# Mutating a minibinder against a Pseudomonadota transporter

The starting design is a 63-residue, three-helix minibinder that rests mainly through its first and third helices on a transporter from Pseudomonadota.

Target sequence, possibly a single domain: MKISARNVFEGNISAITAGPVSAEVELTTVGGDRIVGTITQASAASLGLAVGKPAVALVKASSVMVMTDGSDVQLSARNCLAGSVKKYVPGPVSAEVVIGLPGGAEIFASITREAAGDLGIKEGLSATAVIKASSVIIGARR

Starting binder: SWTVEKLQEVNYDAIDMIEEEEDDELVEYLEGTIAEVEAEGYDDEEIEAYLIMFYDLIDFVQN

Predicted starting complex, target first:
Amino acid sequence: MKISARNVFEGNISAITAGPVSAEVELTTVGGDRIVGTITQASAASLGLAVGKPAVALVKASSVMVMTDGSDVQLSARNCLAGSVKKYVPGPVSAEVVIGLPGGAEIFASITREAAGDLGIKEGLSATAVIKASSVIIGARR
Amino acid sequence: SWTVEKLQEVNYDAIDMIEEEEDDELVEYLEGTIAEVEAEGYDDEEIEAYLIMFYDLIDFVQN
Repeated sequence: MKISARNVFEGNISAITAGPVSAEVELTTVGGDRIVGTITQASAASLGLAVGKPAVALVKASSVMVMTDGSDVQLSARNCLAGSVKKYVPGPVSAEVVIGLPGGAEIFASITREAAGDLGIKEGLSATAVIKASSVIIGARR
Repeated sequence: SWTVEKLQEVNYDAIDMIEEEEDDELVEYLEGTIAEVEAEGYDDEEIEAYLIMFYDLIDFVQN
């Protein structure tokens, strides 16, 4: 298994929630995992994003936060994806963490070595990936 | 001359390059495309949206 600096999620657009300036776009993978990103309302329209259309969600591993105990914590991040640690690779400065989701998707997170130590990261640990919707790029797919 | 249809194909190629981790090729391809579109000139909102997307993809692979 390869540890990557980026996450690419394939799926279909399952919801678009329009605001006055921006839209929130939800992508659902074939396994049922859901990722939410934001885009300007104008760009969503111009790029032809619509419910049912194939799409990708792009997330840098460094943009994924990891939480290990927070069932009672309310966060403003639109993506709080509960799963378990599938792989942990500690480095001298950073640590790479792979979180498996219920729908079968895997999320690659790059956090500091200190943070990984403080969180007690190890294979099998319950962990939640936390990703701001503004850190998710939604792209159209053919 | 650049059209929305051609830029859509560039976008699909760029997504493929991201999946295959061909970052240097992607940056060269998108920067070249942006330069040509801007030099040609445009006033189409859809073309603008693709250029915004291309800048986002370049930033994604560089940062």

Along helix 1, the binder's Glu9, Asp13, Asp16 and Glu19 form salt bridges with the target's arginine pair, Arg141 and Arg142, while binder Ile15 and Ile18 cover target Val56 and Leu58. Helix 3 lies against target Ser46 and Leu47 at one end and sets its Phe60 among target Arg6, Leu58, Val59, Lys60 and Ile137 at the other.

All structures and effects on binding here are a prediction model's estimates, not measurements. Each variant is compared with its parent, the best design so far.

## Met53Ile

Q: Is the Met53Ile variant a stronger binder?

A: No, it is predicted to be much weaker. In helix 3, Met53 only grazes target Leu47, Ile137 and Ile138. Isoleucine instead meets target Gly91, and the binder's Glu46 and Ala49 lose their packing. The pose shifts, perhaps because a beta-branched side chain fits poorly where flexible methionine sat.

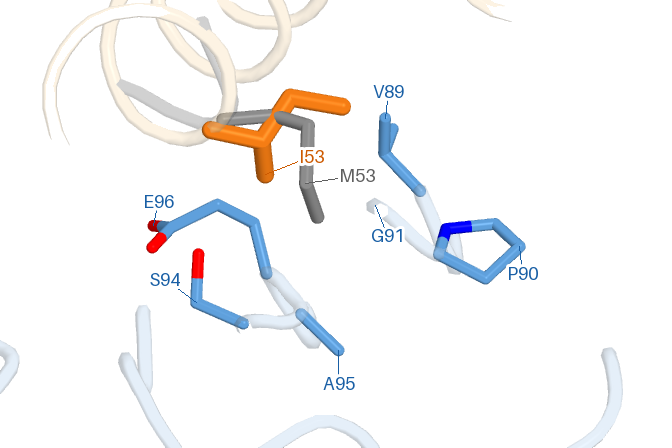
Met53Ile near target Val89, Pro90 and Gly91, with the parent laid onto the new pose, the old side chain gray, the new one orange and target residues blue. The close-ups each come from a single predicted structure, whose polar contacts are dashed; the text counts only contacts that most of the models share.

## Val61Leu

Q: Should Val61Leu be avoided?

A: Yes, predicted binding drops sharply. Val61, near the end of helix 3, just brushes target Arg6, yet the leucine variant cannot be placed reliably. So slight a contact does not explain the loss.

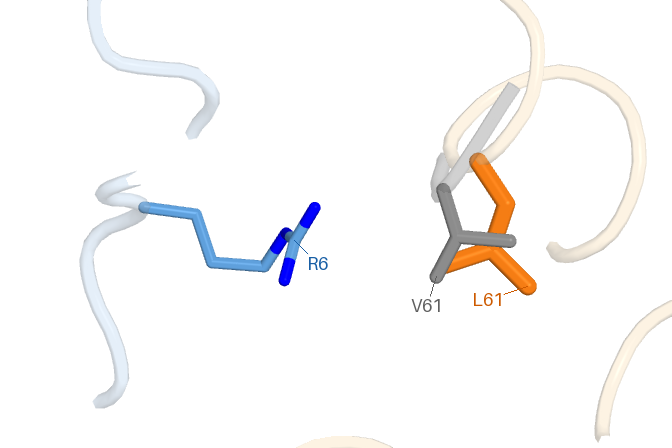
Val61Leu beside target Arg6.

## Tyr12Asp

Q: Briefly, what does Tyr12Asp do to binding?

A: It has essentially no predicted effect. The helix 1 tyrosine lies against target Arg141 and Arg142, and aspartate replaces that packing with salt bridges and hydrogen bonds. Binder Asp16 and Glu19 each lose a salt bridge, suggesting that the acids compete for the same arginines. Tyr12 stays.

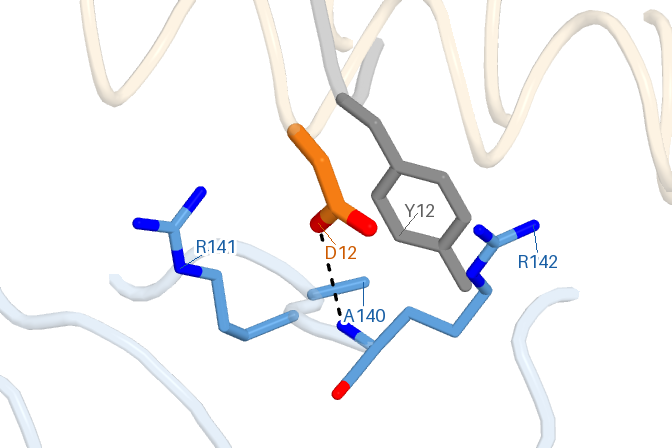
Tyr12Asp with target Ala140, Arg141 and Arg142.

## Phe60His

Q: Which binds more tightly, the Phe60His variant or the parent?

A: The parent, by a wide predicted margin. Phenylalanine nestles into the patch around target Leu58, Val59 and Ile137, whereas the histidine variant has no dependable pose. The smaller, more polar ring probably covers this surface less well.

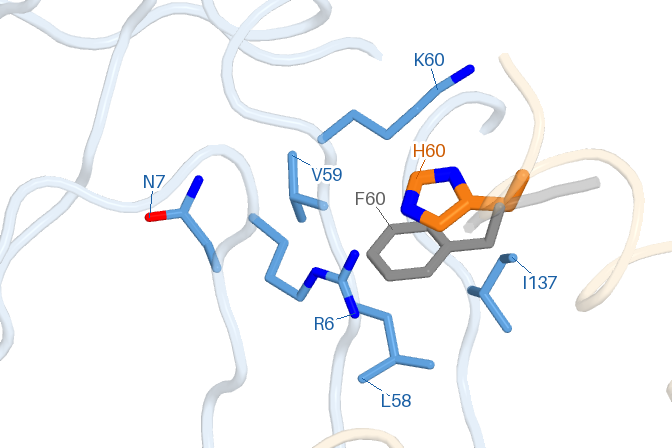
Phe60His laid onto the parent's pose, near target Arg6, Leu58, Lys60 and Ile137.

## Ile18Pro + Tyr50Met

Q: Is binding preserved with Ile18Pro + Tyr50Met?

A: No, it is predicted to fall steeply. In the parent, Ile18 touches target Leu58 and hydrogen-bonds through its backbone to target Arg6, while Tyr50 leans on target Leu47. No convincing pose remains. Proline may distort helix 1, although neither mutation is tested alone.

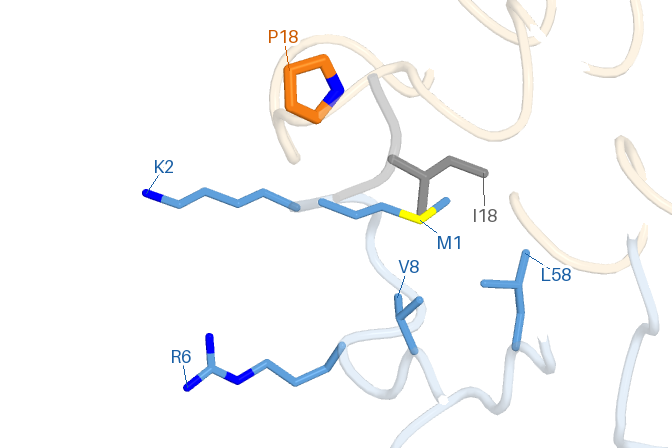
Ile18Pro near target Arg6, Val8 and Leu58.

## Asp13Tyr

Q: Does Asp13Tyr make a stronger binder?

A: No, it is expected to bind about as well. The salt bridge from helix 1 to target Arg142 disappears, and tyrosine finds no lasting partner. That bridge looks dispensable, probably because binder Glu9 and Asp16 also reach this arginine. The parent is kept.

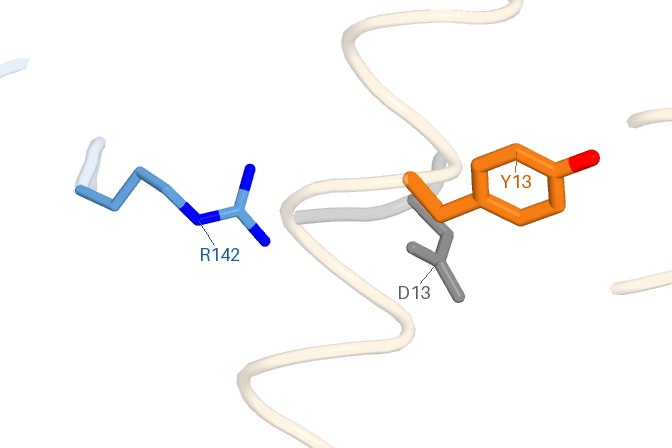
Asp13Tyr beside target Arg142.

## Tyr12Gln + Ile15Val

Q: Should Tyr12Gln + Ile15Val be avoided?

A: Yes, modelled binding is far weaker. The parent's Tyr12 and Ile15 together cover target Val56, Arg141 and Arg142, and the variant's placement is uncertain. Since position 12 tolerates aspartate, suspicion falls on the shorter side chain at 15, but glutamine could also contribute.

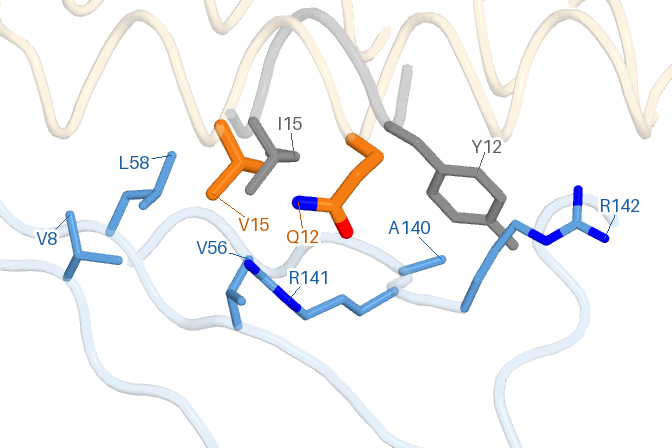
Tyr12Gln + Ile15Val with target Val56, Leu58, Arg141 and Arg142.

## Glu9Gln + Asp16Trp

Q: In short, how does Glu9Gln + Asp16Trp affect binding?

A: It greatly impairs predicted binding. Both helix 1 acids pair with target Arg142, and Asp16 also with target Arg141. Glutamine hardly reaches Arg142, and tryptophan makes no consistent contact. Removing both charges plausibly costs more than new contacts with target Ala42, Ser46 and Ala140 return.

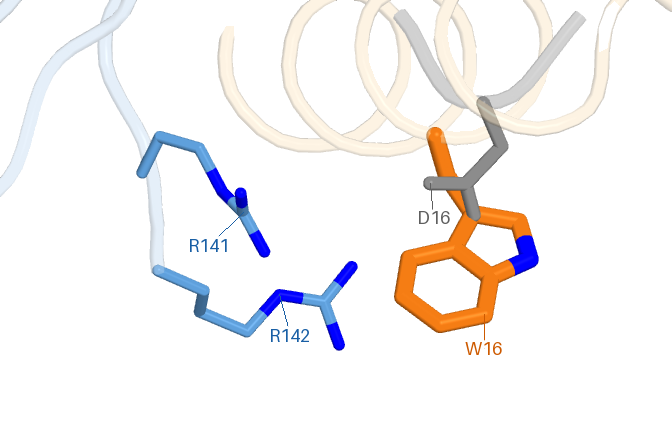
Asp16Trp near target Arg141 and Arg142.

## Glu19Asp + Leu57Gly

Q: Compare Glu19Asp + Leu57Gly with the parent: which binds more tightly?

A: The parent is predicted to, by far. Its Glu19 reaches target Val8 and Arg141, and its Leu57 skims target Leu58 and Ile137. The variant finds no clear binding position. Aspartate shortens the reach, and glycine may destabilize helix 3; either could be responsible.

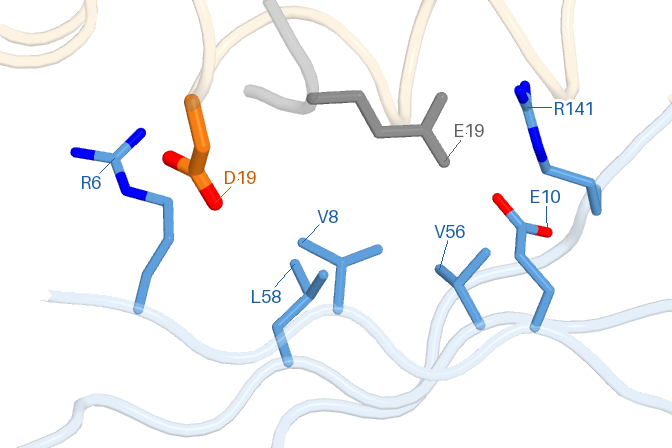
Glu19Asp laid onto the parent's pose, near target Val8, Glu10 and Arg141.

## Met53Trp + Asp56Phe

Q: Does binding hold up with Met53Trp + Asp56Phe?

A: No, computed binding is greatly reduced. Both original helix 3 residues sit lightly against target Ile137, and with the aromatic replacements the model cannot settle on a pose. There may be too little room for such bulky rings.

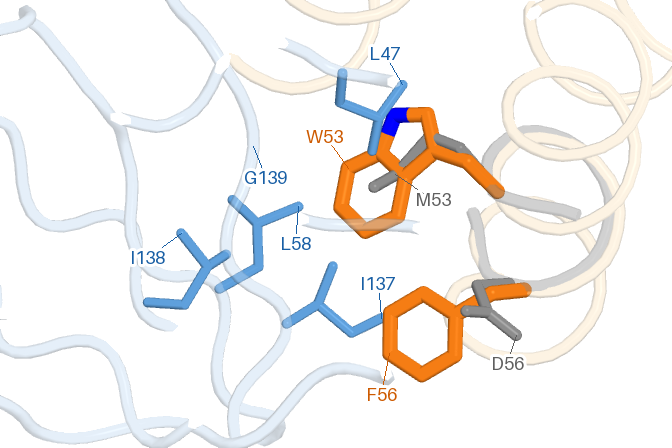
Met53Trp + Asp56Phe laid onto the parent's pose, near target Leu47, Ile137 and Ile138.

## Ile18Glu + Met53Val

Q: Is the Ile18Glu + Met53Val variant a stronger binder?

A: No, it is predicted to be far weaker, with no trustworthy pose. Glutamate puts a charge where Ile18 meets the target's nonpolar Leu58. Valine at 53 is beta-branched, like the isoleucine tried earlier, so both mutations are plausible causes.

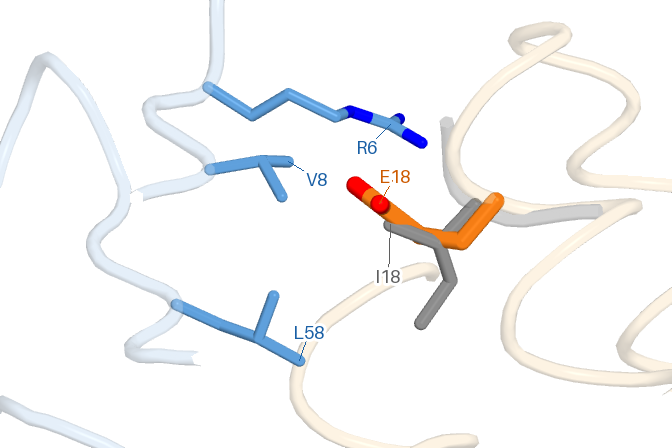
Ile18Glu laid onto the parent's pose, near target Arg6, Val8 and Leu58.

## Glu19Met + Tyr50Leu

Q: Should Glu19Met + Tyr50Leu be avoided?

A: No, it boosts predicted binding. Binder Glu19 pairs with target Arg141 but sits close to the like charge of target Glu10. Methionine gives up the bridge and packs against target Val8 and Glu10, presumably relieving repulsion.

In helix 3, Leu50 touches target Ser46 as well as Leu47, and binder Gln8 and Asn11 now reach this same target helix. The credit cannot be divided between the mutations, and both enter the new parent.

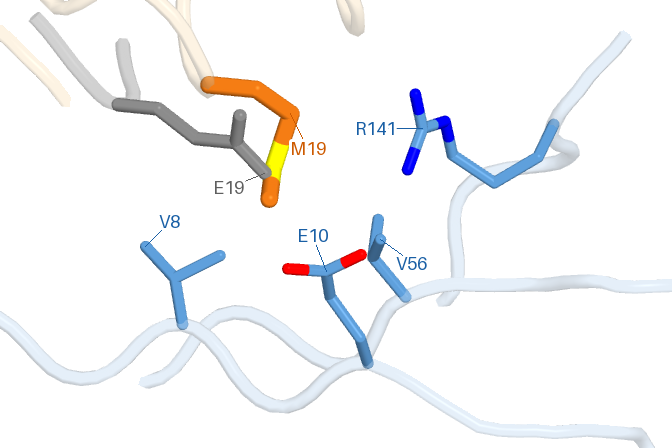
Glu19Met with target Val8, Glu10, Val56 and Arg141.

## Leu50Met

Q: Briefly, what does Leu50Met do to binding?

A: No real change is predicted. Methionine rests on target Ser46 and Leu47 just as leucine does, with some reshuffling of helix 1 contacts. Either medium-sized nonpolar side chain seems to suit the site, and Leu50 stays.

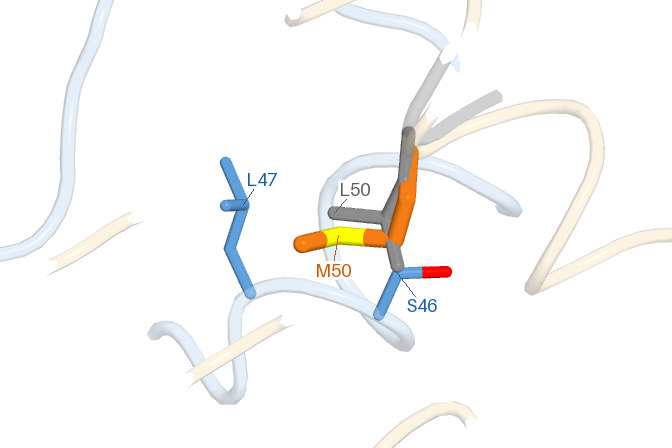
Leu50Met beside target Ser46 and Leu47.

## Glu9Asp

Q: Which binds more tightly, the Glu9Asp variant or the parent?

A: Neither; they look equivalent in the model. The shorter acid still forms the salt bridge to target Arg142, so side-chain length appears to matter little here. The parent keeps Glu9.

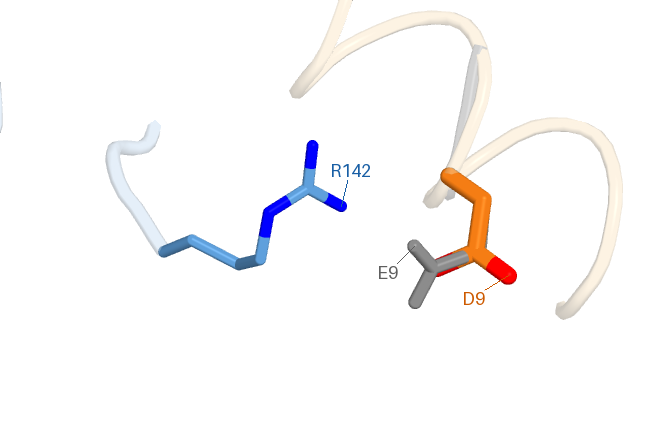
Glu9Asp beside target Arg142.

## Asp56Val + Phe60Glu

Q: Is binding preserved with Asp56Val + Phe60Glu?

A: Yes, predicted binding is essentially preserved. Valine packs against target Ile137, which aspartate only grazes. Glutamate keeps phenylalanine's contacts with target Leu58 and Lys60 but loses Arg6, Val8 and Val59.

Position 60 therefore need not always be aromatic. Better packing at 56 may offset the loss, though this parent also differs from the one used for Phe60His. Neither mutation is carried forward.

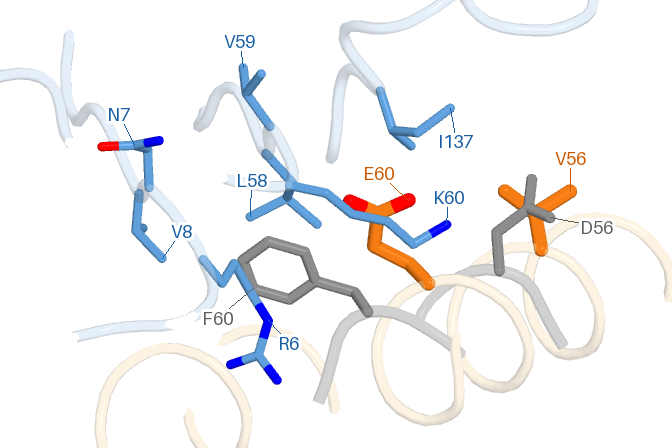
Asp56Val + Phe60Glu with target Arg6, Leu58, Lys60 and Ile137.

## Asn11His

Q: Is the Asn11His variant a stronger binder?

A: Yes, it is predicted to be stronger. In helix 1, asparagine packs only against target Leu47. Histidine keeps that contact, extends to target Gly139 and Ala140, and hydrogen-bonds to the Ala140 backbone. Helix 3 also gains contacts with target Ser43 and Ser46. The larger polar side chain seems to span the target's helix and neighbouring strand, and this variant becomes the parent.

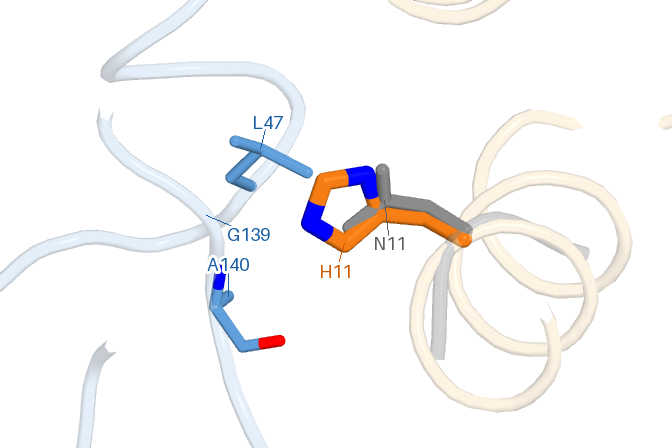
Asn11His with target Leu47, Gly139 and Ala140.

## His11Leu + Asp13Trp

Q: Should His11Leu + Asp13Trp be avoided?

A: Yes, predicted binding drops. Leucine still touches target Leu47 but loses Gly139 and Ala140, and its side chain cannot hydrogen-bond. Tryptophan forfeits the salt bridge to target Arg142, as does binder Asp16. Because Asp13Tyr is neutral in the starting design, position 11 is the likelier cause, though it is not isolated. The parent is unchanged.

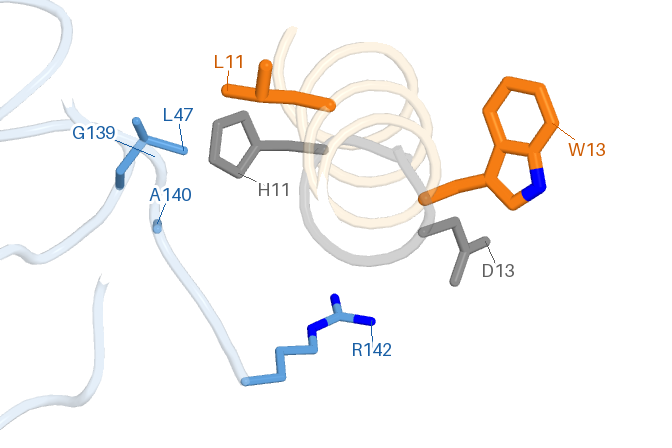
His11Leu + Asp13Trp with target Leu47, Gly139, Ala140 and Arg142.

## His11Gln + Glu46Tyr

Q: In short, how does His11Gln + Glu46Tyr affect binding?

A: It improves predicted binding. Glutamine loses target Gly139 but keeps the packing against Leu47 and Ala140 and the hydrogen bond to the Ala140 backbone. In helix 3, Glu46 touches target Ala45 and Ser46; tyrosine lies over target Ala42 and Ala45 and bonds through its own backbone to target Ser46. A flat ring plausibly suits these small alanines, but either mutation could supply the gain. Both are kept.

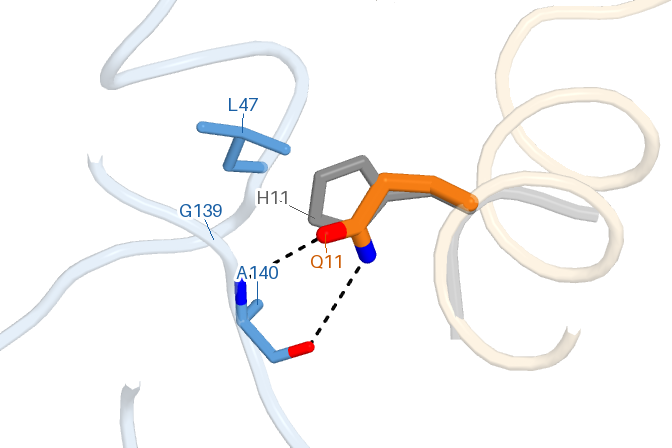
His11Gln with target Leu47, Gly139 and Ala140.

## Asn11Gln + Glu19Met + Glu46Tyr + Tyr50Leu

The best design overall carries these four mutations. It is predicted to bind far better than the starting design, and its interface is modelled with confidence.

Final binder: SWTVEKLQEVQYDAIDMIMEEEDDELVEYLEGTIAEVEAEGYDDEYIEALLIMFYDLIDFVQN

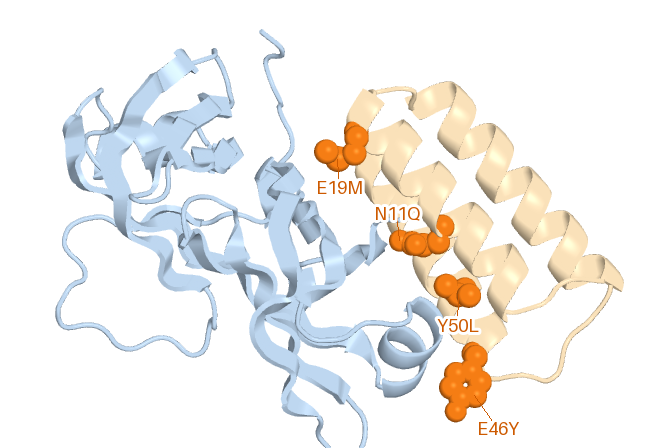
The whole final complex, with the target pale blue, the binder pale orange and side chains that differ from the start as orange spheres.

## What this target wants from a binder

On binder helix 1, the predictions favor acids at 9 and 16 facing target Arg141 and Arg142. The acid at binder position 13 is dispensable, and another at 12 adds nothing. They also favor glutamine or histidine at binder position 11 to hydrogen-bond with the target's Ala140 backbone, and nonpolar Ile15, Ile18 and Met19 over target Val56, Leu58 and Val8.

On binder helix 3, the favored combination is tyrosine at 46, leucine or methionine at 50, and methionine at 53, facing the target helix from Ala42 to Leu47. Binder Phe60 covers the patch around target Leu58, although glutamate is tolerated there alongside Val56.

The predictions argue against the single mutations Met53Ile, Phe60His and Val61Leu. With less certainty, because the mutations come in pairs, they also disfavor leucine at 11, valine at 15, proline or glutamate at 18, aspartate at 19 with glycine at 57, bulky rings at 53 and 56, and removing the acids at 9 and 16 together.